The target is a type II toxin-antitoxin system RelE/ParE family toxin from Planctomycetia.

Target sequence: MKPARLHSLAQAEIVRAVAFYNDARAGLGDEFADEVEAAIARIERHPKAAPPDRNGYRKCVVGKRFPYAIFYYEYDAHVWVASVYHSSREPDAWTDRTPETGDSN

Starting nanobody, numbered sequentially along its chain: QVQLVESGGGLVQAGGTLKLSCAASGSISSIYLMAWYRQAPGKQRELVASIRNYFPPEYADSVKGRFTISKDNAENTLYLRMNSLKPEDTAVYYCKASRPRDDVKEDYWGQGTQVTVSS

Computed backbone of the complex, before any changes:
Amino acid sequence: MKPARLHSLAQAEIVRAVAFYNDARAGLGDEFADEVEAAIARIERHPKAAPPDRNGYRKCVVGKRFPYAIFYYEYDAHVWVASVYHSSREPDAWTDRTPETGDSN
Amino acid sequence: QVQLVESGGGLVQAGGTLKLSCAASGSISSIYLMAWYRQAPGKQRELVASIRNYFPPEYADSVKGRFTISKDNAENTLYLRMNSLKPEDTAVYYCKASRPRDDVKEDYWGQGTQVTVSS
């Protein structure tokens, strides 16, 4: 099991998505947050289970109800989450992200 | 199985401070959400504050600025520091923990601790 660390922009993406879904229907954003947390927990337990995507990253879908995926990279002591990204948006929006201070170890 | 044991409740005068604790034990490594709820007599149980692994803490509007939720991961203990207590904060306070199971969440609840705020 490897603990997850999120890029600050990935954190911003999930907070923004929660707000969007809560505006659409009361409580829906909380359901999204639960699915994101569950998906990250699966990544932490099984960092190699999700299929490879691009540039050495792996892609883990967030639940069937939400069109989001978690893009992450496995390091020796942790997994680094680069993005939690909507499937219909431009796929290159997060690929230039680099680990922040302390994230790459 | 997750067990939650609350403590720290009691009788306090308005304007006072209490700190609630919730010790978690059992199969706790996958817990991703912990929260405090409260229920006053004749009212529905309501969320007070929650903390997730990857999100800022959230608070009910009625307690923002007065209450602080925190978690000690080394001790597996959830806290609620309650400042500037008001009589309307009088309720039984419950600890909740959630973990994933087969793409659904499992919720666990403590037994509750009584908080009584006198004027």

All structures and binding outcomes here are computed predictions, not laboratory measurements.

## Isoleucine at 54

What does Tyr54Ile do in the binder's CDR2 loop? It is expected to hurt. Neither the start nor this variant settles into a reliable placement on the target, so contacts cannot explain the difference.

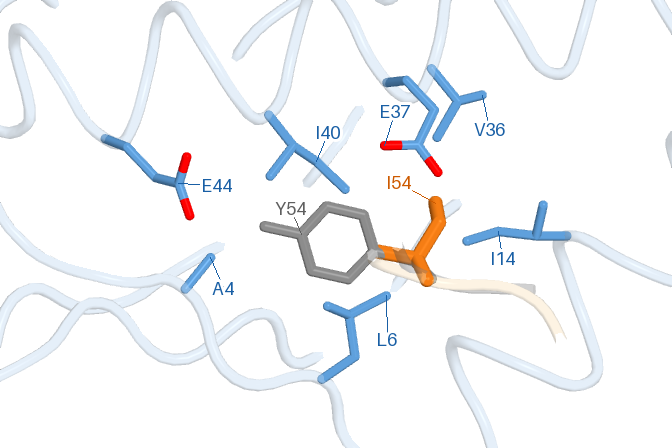
Tyr54Ile near target Leu6, Glu37 and Ile40, with the old side chain gray, the new one orange and target residues blue. Throughout, dashed lines are the polar contacts of just the one model drawn; the text goes by what most predictions agree on, which may be fewer bonds.

## Positions 32 and 54

How does Tyr32Pro + Tyr54Trp, spanning CDR1 and CDR2, fare? It scores below the start, which remains the current lead. The placement is still uncertain, and neither edit can be blamed individually.

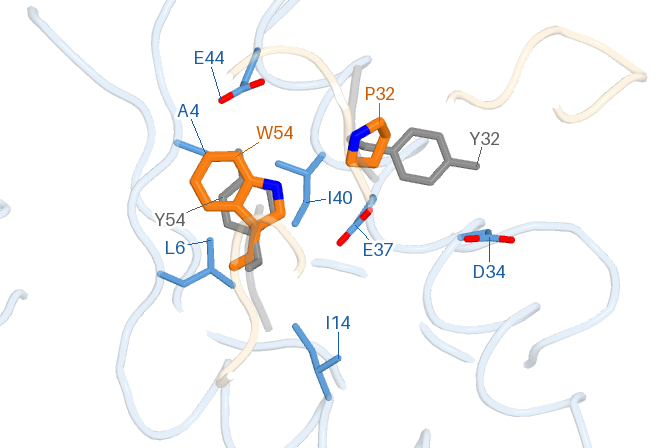
Tyr32Pro + Tyr54Trp with target Leu6, Asp34, Glu37 and Ile40.

## Lysine at 54

What about a positive charge, with Tyr54Lys? The predicted effect is negative. A flexible chain replaces the aromatic ring, but there is again no trustworthy interface from which to read a cause.

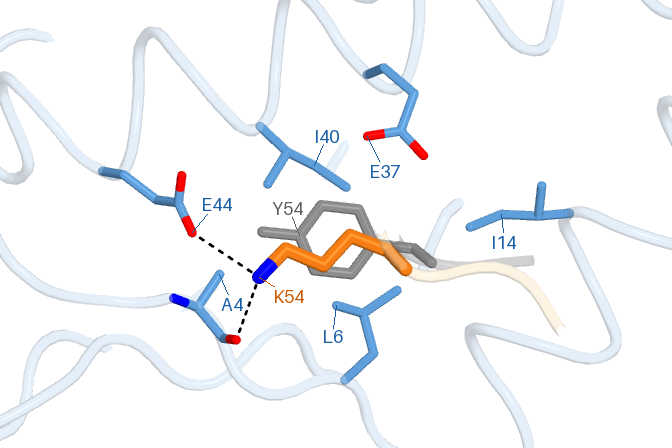
Tyr54Lys with target Leu6, Glu37, Ile40 and Glu44.

## Tyrosine at 100

Does Pro100Tyr in CDR3 change the picture? It is expected to help, and becomes the current lead. The binder now takes a definite position, with Tyr100 resting against Ala38 on a target helix. Alanine's small side chain plausibly leaves room for a broad ring, and removing proline may also free the loop's backbone.

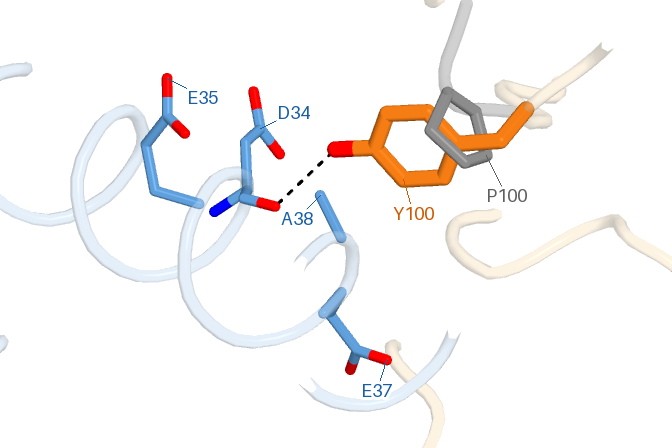
Pro100Tyr with target Asp34, Glu37 and Ala38.

## Positions 54 and 55

What follows from Tyr54Ser + Phe55Trp in CDR2? The variant scores far below the current lead and loses its defined placement.

In the lead, Tyr54 lies against target Leu6, Glu37 and Ile40, hydrogen bonds to Glu44, and bonds through its backbone to Gln11 and Glu37. Phe55 covers target Ile14, Val18, Ala33, Val36 and Glu37. Serine may leave a gap and tryptophan may crowd this largely hydrophobic patch, though the two effects cannot be separated.

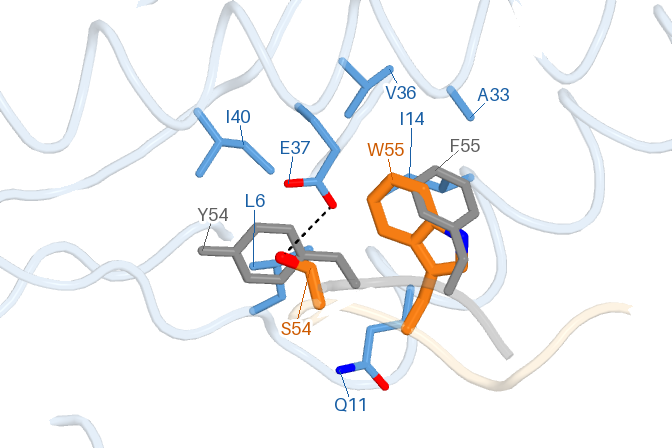
Tyr54Ser + Phe55Trp with target Leu6, Ile14, Val36, Glu37 and Ile40.

## Positions 55 and 58

Is Phe55Val + Glu58Asn, also in CDR2, a useful trade? Its predicted effect is positive, and both edits are carried forward.

Val55 only grazes target Ile14, Val15 and Val18, and Tyr54 loses its bond to Glu44. However, Glu58 sat close to the similarly charged target Asp30, which neutral Asn58 merely brushes. Binder Arg52 gains a salt bridge to Asp30, and Asn53 settles against Glu37. Relief of repulsion is a plausible explanation, although neither edit is tested alone.

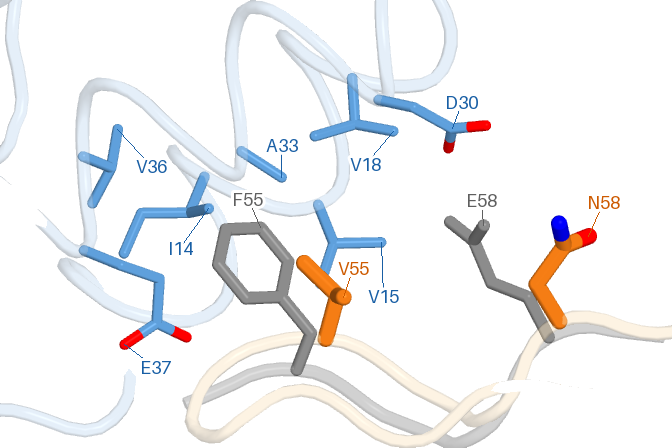
Phe55Val + Glu58Asn with target Ile14, Val15, Val18 and Asp30.

## Positions 98 and 105

Where does Ser98Leu + Lys105Arg in CDR3 land? It lands below the current lead. Neither residue at 98 keeps a consistent hold on the target, and the salt bridge from Lys105 to target Asp34 fades to a glancing contact with arginine. Binder Asn53 also loses a hydrogen bond and packing with Glu37. New contacts from Arg52 to Glu37 and from Tyr54 to Glu44 apparently do not compensate.

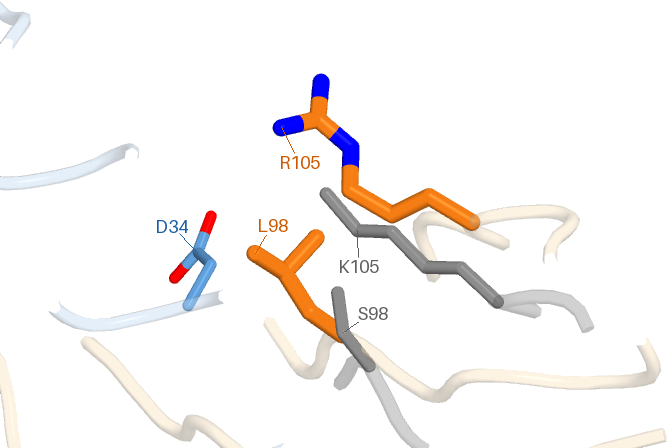
Ser98Leu + Lys105Arg with target Asp34.

## Leucine at 98

And Ser98Leu by itself? This is expected to hurt. Leu98 still finds no lasting partner, while binder Arg52 loses its salt bridge to Asp30 and Asn53 loosens from Glu37. Arg52 gains contact with Glu37, and Tyr54 a bond to Glu44. The edit seems to act indirectly, perhaps by shifting neighboring loops.

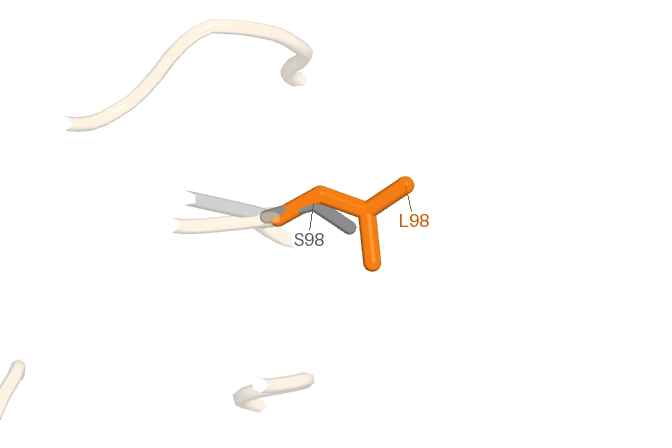
Ser98Leu, with no target residue close enough to be drawn.

## Positions 33 and 105

What comes of Leu33Ser + Lys105Arg, in CDR1 and CDR3? The variant scores about level with the current lead, which stays in place. Ser33 just reaches target Asp34, where leucine had no regular contact, and Arg105 preserves the salt bridge to it. Gains at binder Arg52 and Tyr54 may offset Asn53's reduced contact with Glu37.

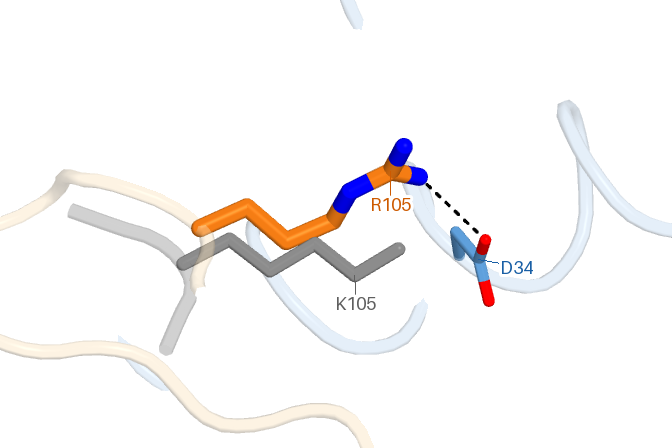
Lys105Arg with target Asp34.

## Histidine at 32

Can a different ring serve in CDR1, with Tyr32His? The predicted effect is negative. Tyr32 leans on target Glu37, whereas the smaller histidine hardly reaches it. Binder Asn53 also loses its packing there, although Arg52 moves in and Tyr54 bonds to Glu44. Tyrosine's larger ring probably covers this stretch of helix better.

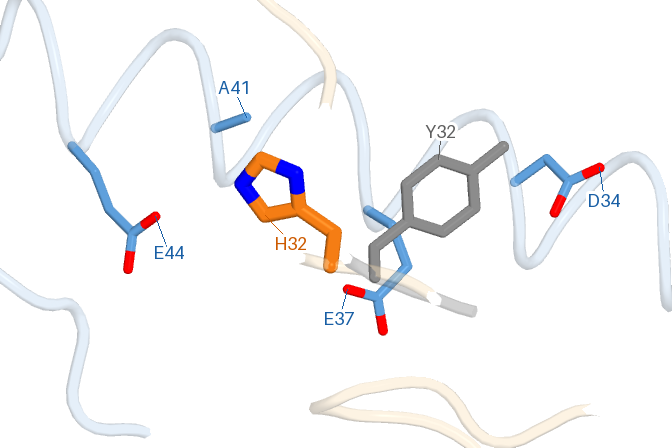
Tyr32His with target Asp34, Glu37, Ala41 and Glu44.

## Arginine at 54

How does Tyr54Arg compare? It scores below the current lead. Arginine keeps tyrosine's contacts with target Leu6, Glu37 and Ile40 and adds a salt bridge to Glu37. Yet neighboring binder Asn53 loses its packing and hydrogen bonds to that glutamate, including the backbone bond. The new charge pair may come at the expense of the loop's fit.

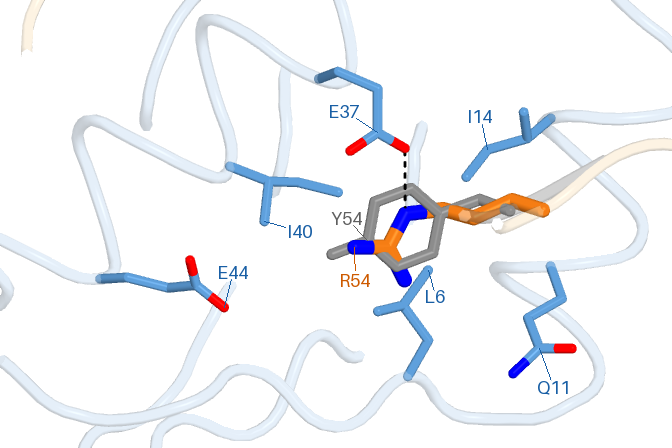
Tyr54Arg with target Leu6, Glu37 and Ile40.

## Positions 32, 52 and 55

What does Tyr32Arg + Arg52Tyr + Val55Met bring to CDR1 and CDR2? Together they are expected to hurt.

Arg32 keeps contact with target Glu37, reaches Ala41 and forms a salt bridge with Glu44. Met55 sits more firmly than valine, against Ile14 and Ala33. Tyr52 lies along Ala33 and Glu37 and hydrogen bonds to Asp34, but gives up arginine's salt bridges to Asp30 and Asp34. Binder Asn53 loosens from Glu37 as well. With such mixed changes, the contacts identify no single cause.

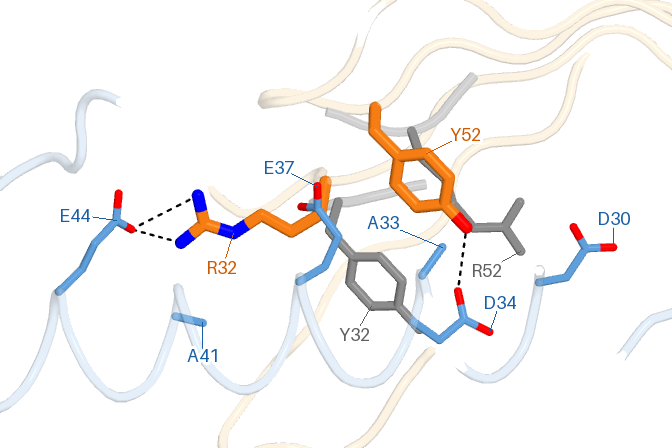
Tyr32Arg + Arg52Tyr with target Asp30, Asp34, Glu37 and Glu44.

## Methionine and lysine in CDR2

How about Tyr54Met + Val55Lys? The predicted effect is strongly negative, and the binder no longer has a dependable position. The ring that met target Leu6 and Ile40 is gone, and a charge replaces valine beside Ile14, Val15 and Val18. Either change could unsettle the loop on this nonpolar surface.

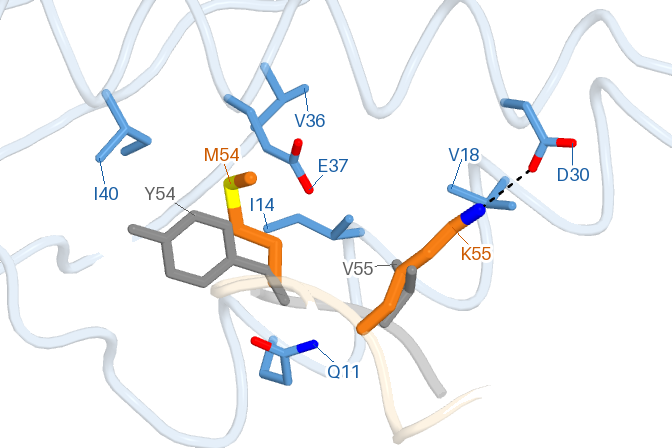
Tyr54Met + Val55Lys with target Ile14, Val18, Glu37 and Ile40.

## Positions 33, 98 and 105

What happens with Leu33Ser + Ser98Leu + Lys105Arg? The combination scores above the current lead and replaces it.

Ser33 now hydrogen bonds to target Asp34 and Leu98 rests against it, where neither position had a stable contact before. Arg105 lets go of the target, ending the lysine's salt bridge. Binder Tyr32 gains Ala38, while framework Leu47 and CDR2 Ser50 engage Asp30. Asn53 loosens from Glu37 here too, so that loss is not decisive by itself.

Leu98 is unfavorable alone or with only Arg105, yet improves on the Ser33 and Arg105 pair. Shrinking residue 33 may give leucine room to reach the helix.

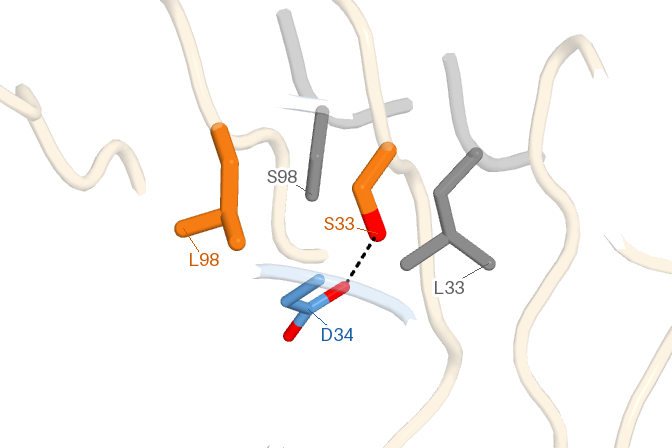
Leu33Ser + Ser98Leu with target Asp34.

## Positions 58 and 104

Does Asn58Thr + Val104Ala, in CDR2 and CDR3, make a difference? It is expected to help, and both edits are kept. Thr58 retains asparagine's hydrogen bond to target Asp30 but drops the one to Asn22, and binder Ser50 loses its bond to Asp30. Residue 104 has no persistent target contact in either form. The contacts do not explain this gain.

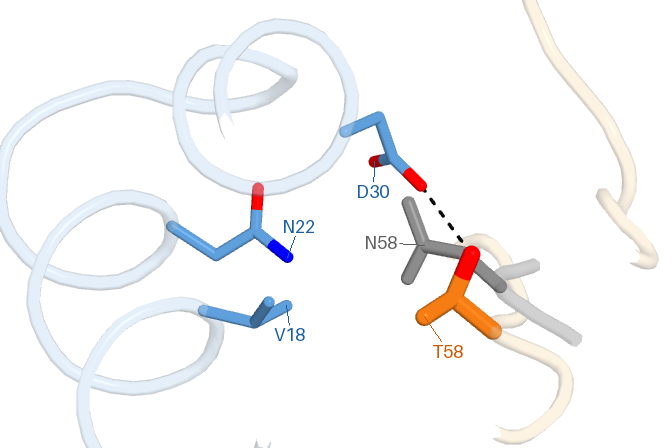
Asn58Thr with target Val18, Asn22 and Asp30.

## Positions 52 and 102

What is the result of Arg52Trp + Asp102Gly, in CDR2 and CDR3? The predicted effect is positive, making this the current lead.

Arg52 formed salt bridges with target Asp30 and Asp34 and touched Ala33 and Glu37. Trp52 gives up the bridges but lies across Asp30, Ala33 and Glu37, and its ring NH can supply the hydrogen bond to Asp34. Asp102 only skimmed target Arg45, whereas Gly102 bonds to it through the backbone, perhaps aided by glycine's flexibility. Binder Ser50 regains Asp30, while Tyr100 loses contact with Arg42. Either edit, or both, may account for the gain.

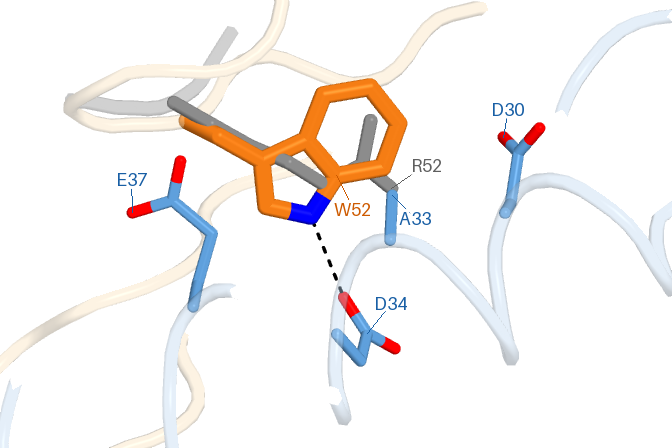
Arg52Trp with target Asp30, Ala33, Asp34 and Glu37.

## What this target wants

That last variant is the best overall. It scores far above the start, and its interface is predicted with confidence.

Final sequence: QVQLVESGGGLVQAGGTLKLSCAASGSISSIYSMAWYRQAPGKQRELVASIWNYVPPTYADSVKGRFTISKDNAENTLYLRMNSLKPEDTAVYYCKALRYRGDAREDYWGQGTQVTVSS

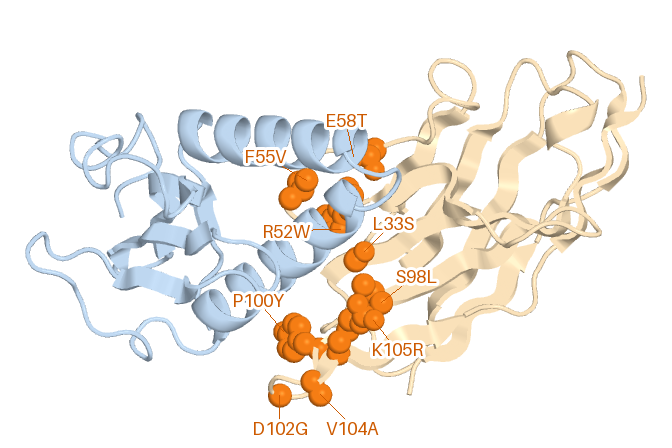
The whole final complex, with the target pale blue, the binder pale orange and side chains that differ from the start as orange spheres.

The predictions favor a binder that covers the target helix from Asp30 to Arg45 with rings and neutral hydrogen-bonding groups. Around target Asp30 and Asp34, they favor small hydroxyl side chains at binder 33, 50 and 58, alongside Leu47, Trp52 and Leu98. Leu98 is favored only in variants that also carry Ser33. Binder Tyr32 covers Asp34, Glu37 and Ala38. Farther along, Tyr100, the only single edit predicted to help, lies against Ala41 and Arg45, while the Gly102 backbone bonds to Arg45.

In CDR2, the predictions favor keeping Tyr54, since every variant replacing it scores lower. Its ring meets target Ala4, Leu6 and Ile40, and it hydrogen bonds to Glu44 and the Ala4 backbone. The backbone of binder residues 53 to 55 holds Glu37, while the modest nonpolar side chains of Val55 and Pro56 meet Ile14 and Val15, respectively.

The predictions argue against a smaller ring at 32 and, less directly, against an acid at 58 beside Asp30 or a charge at 55. They also discourage adding positive charge simply because the surface is acidic: the variants with new salt bridges from Arg32 or Arg54 both score below the lead they come from.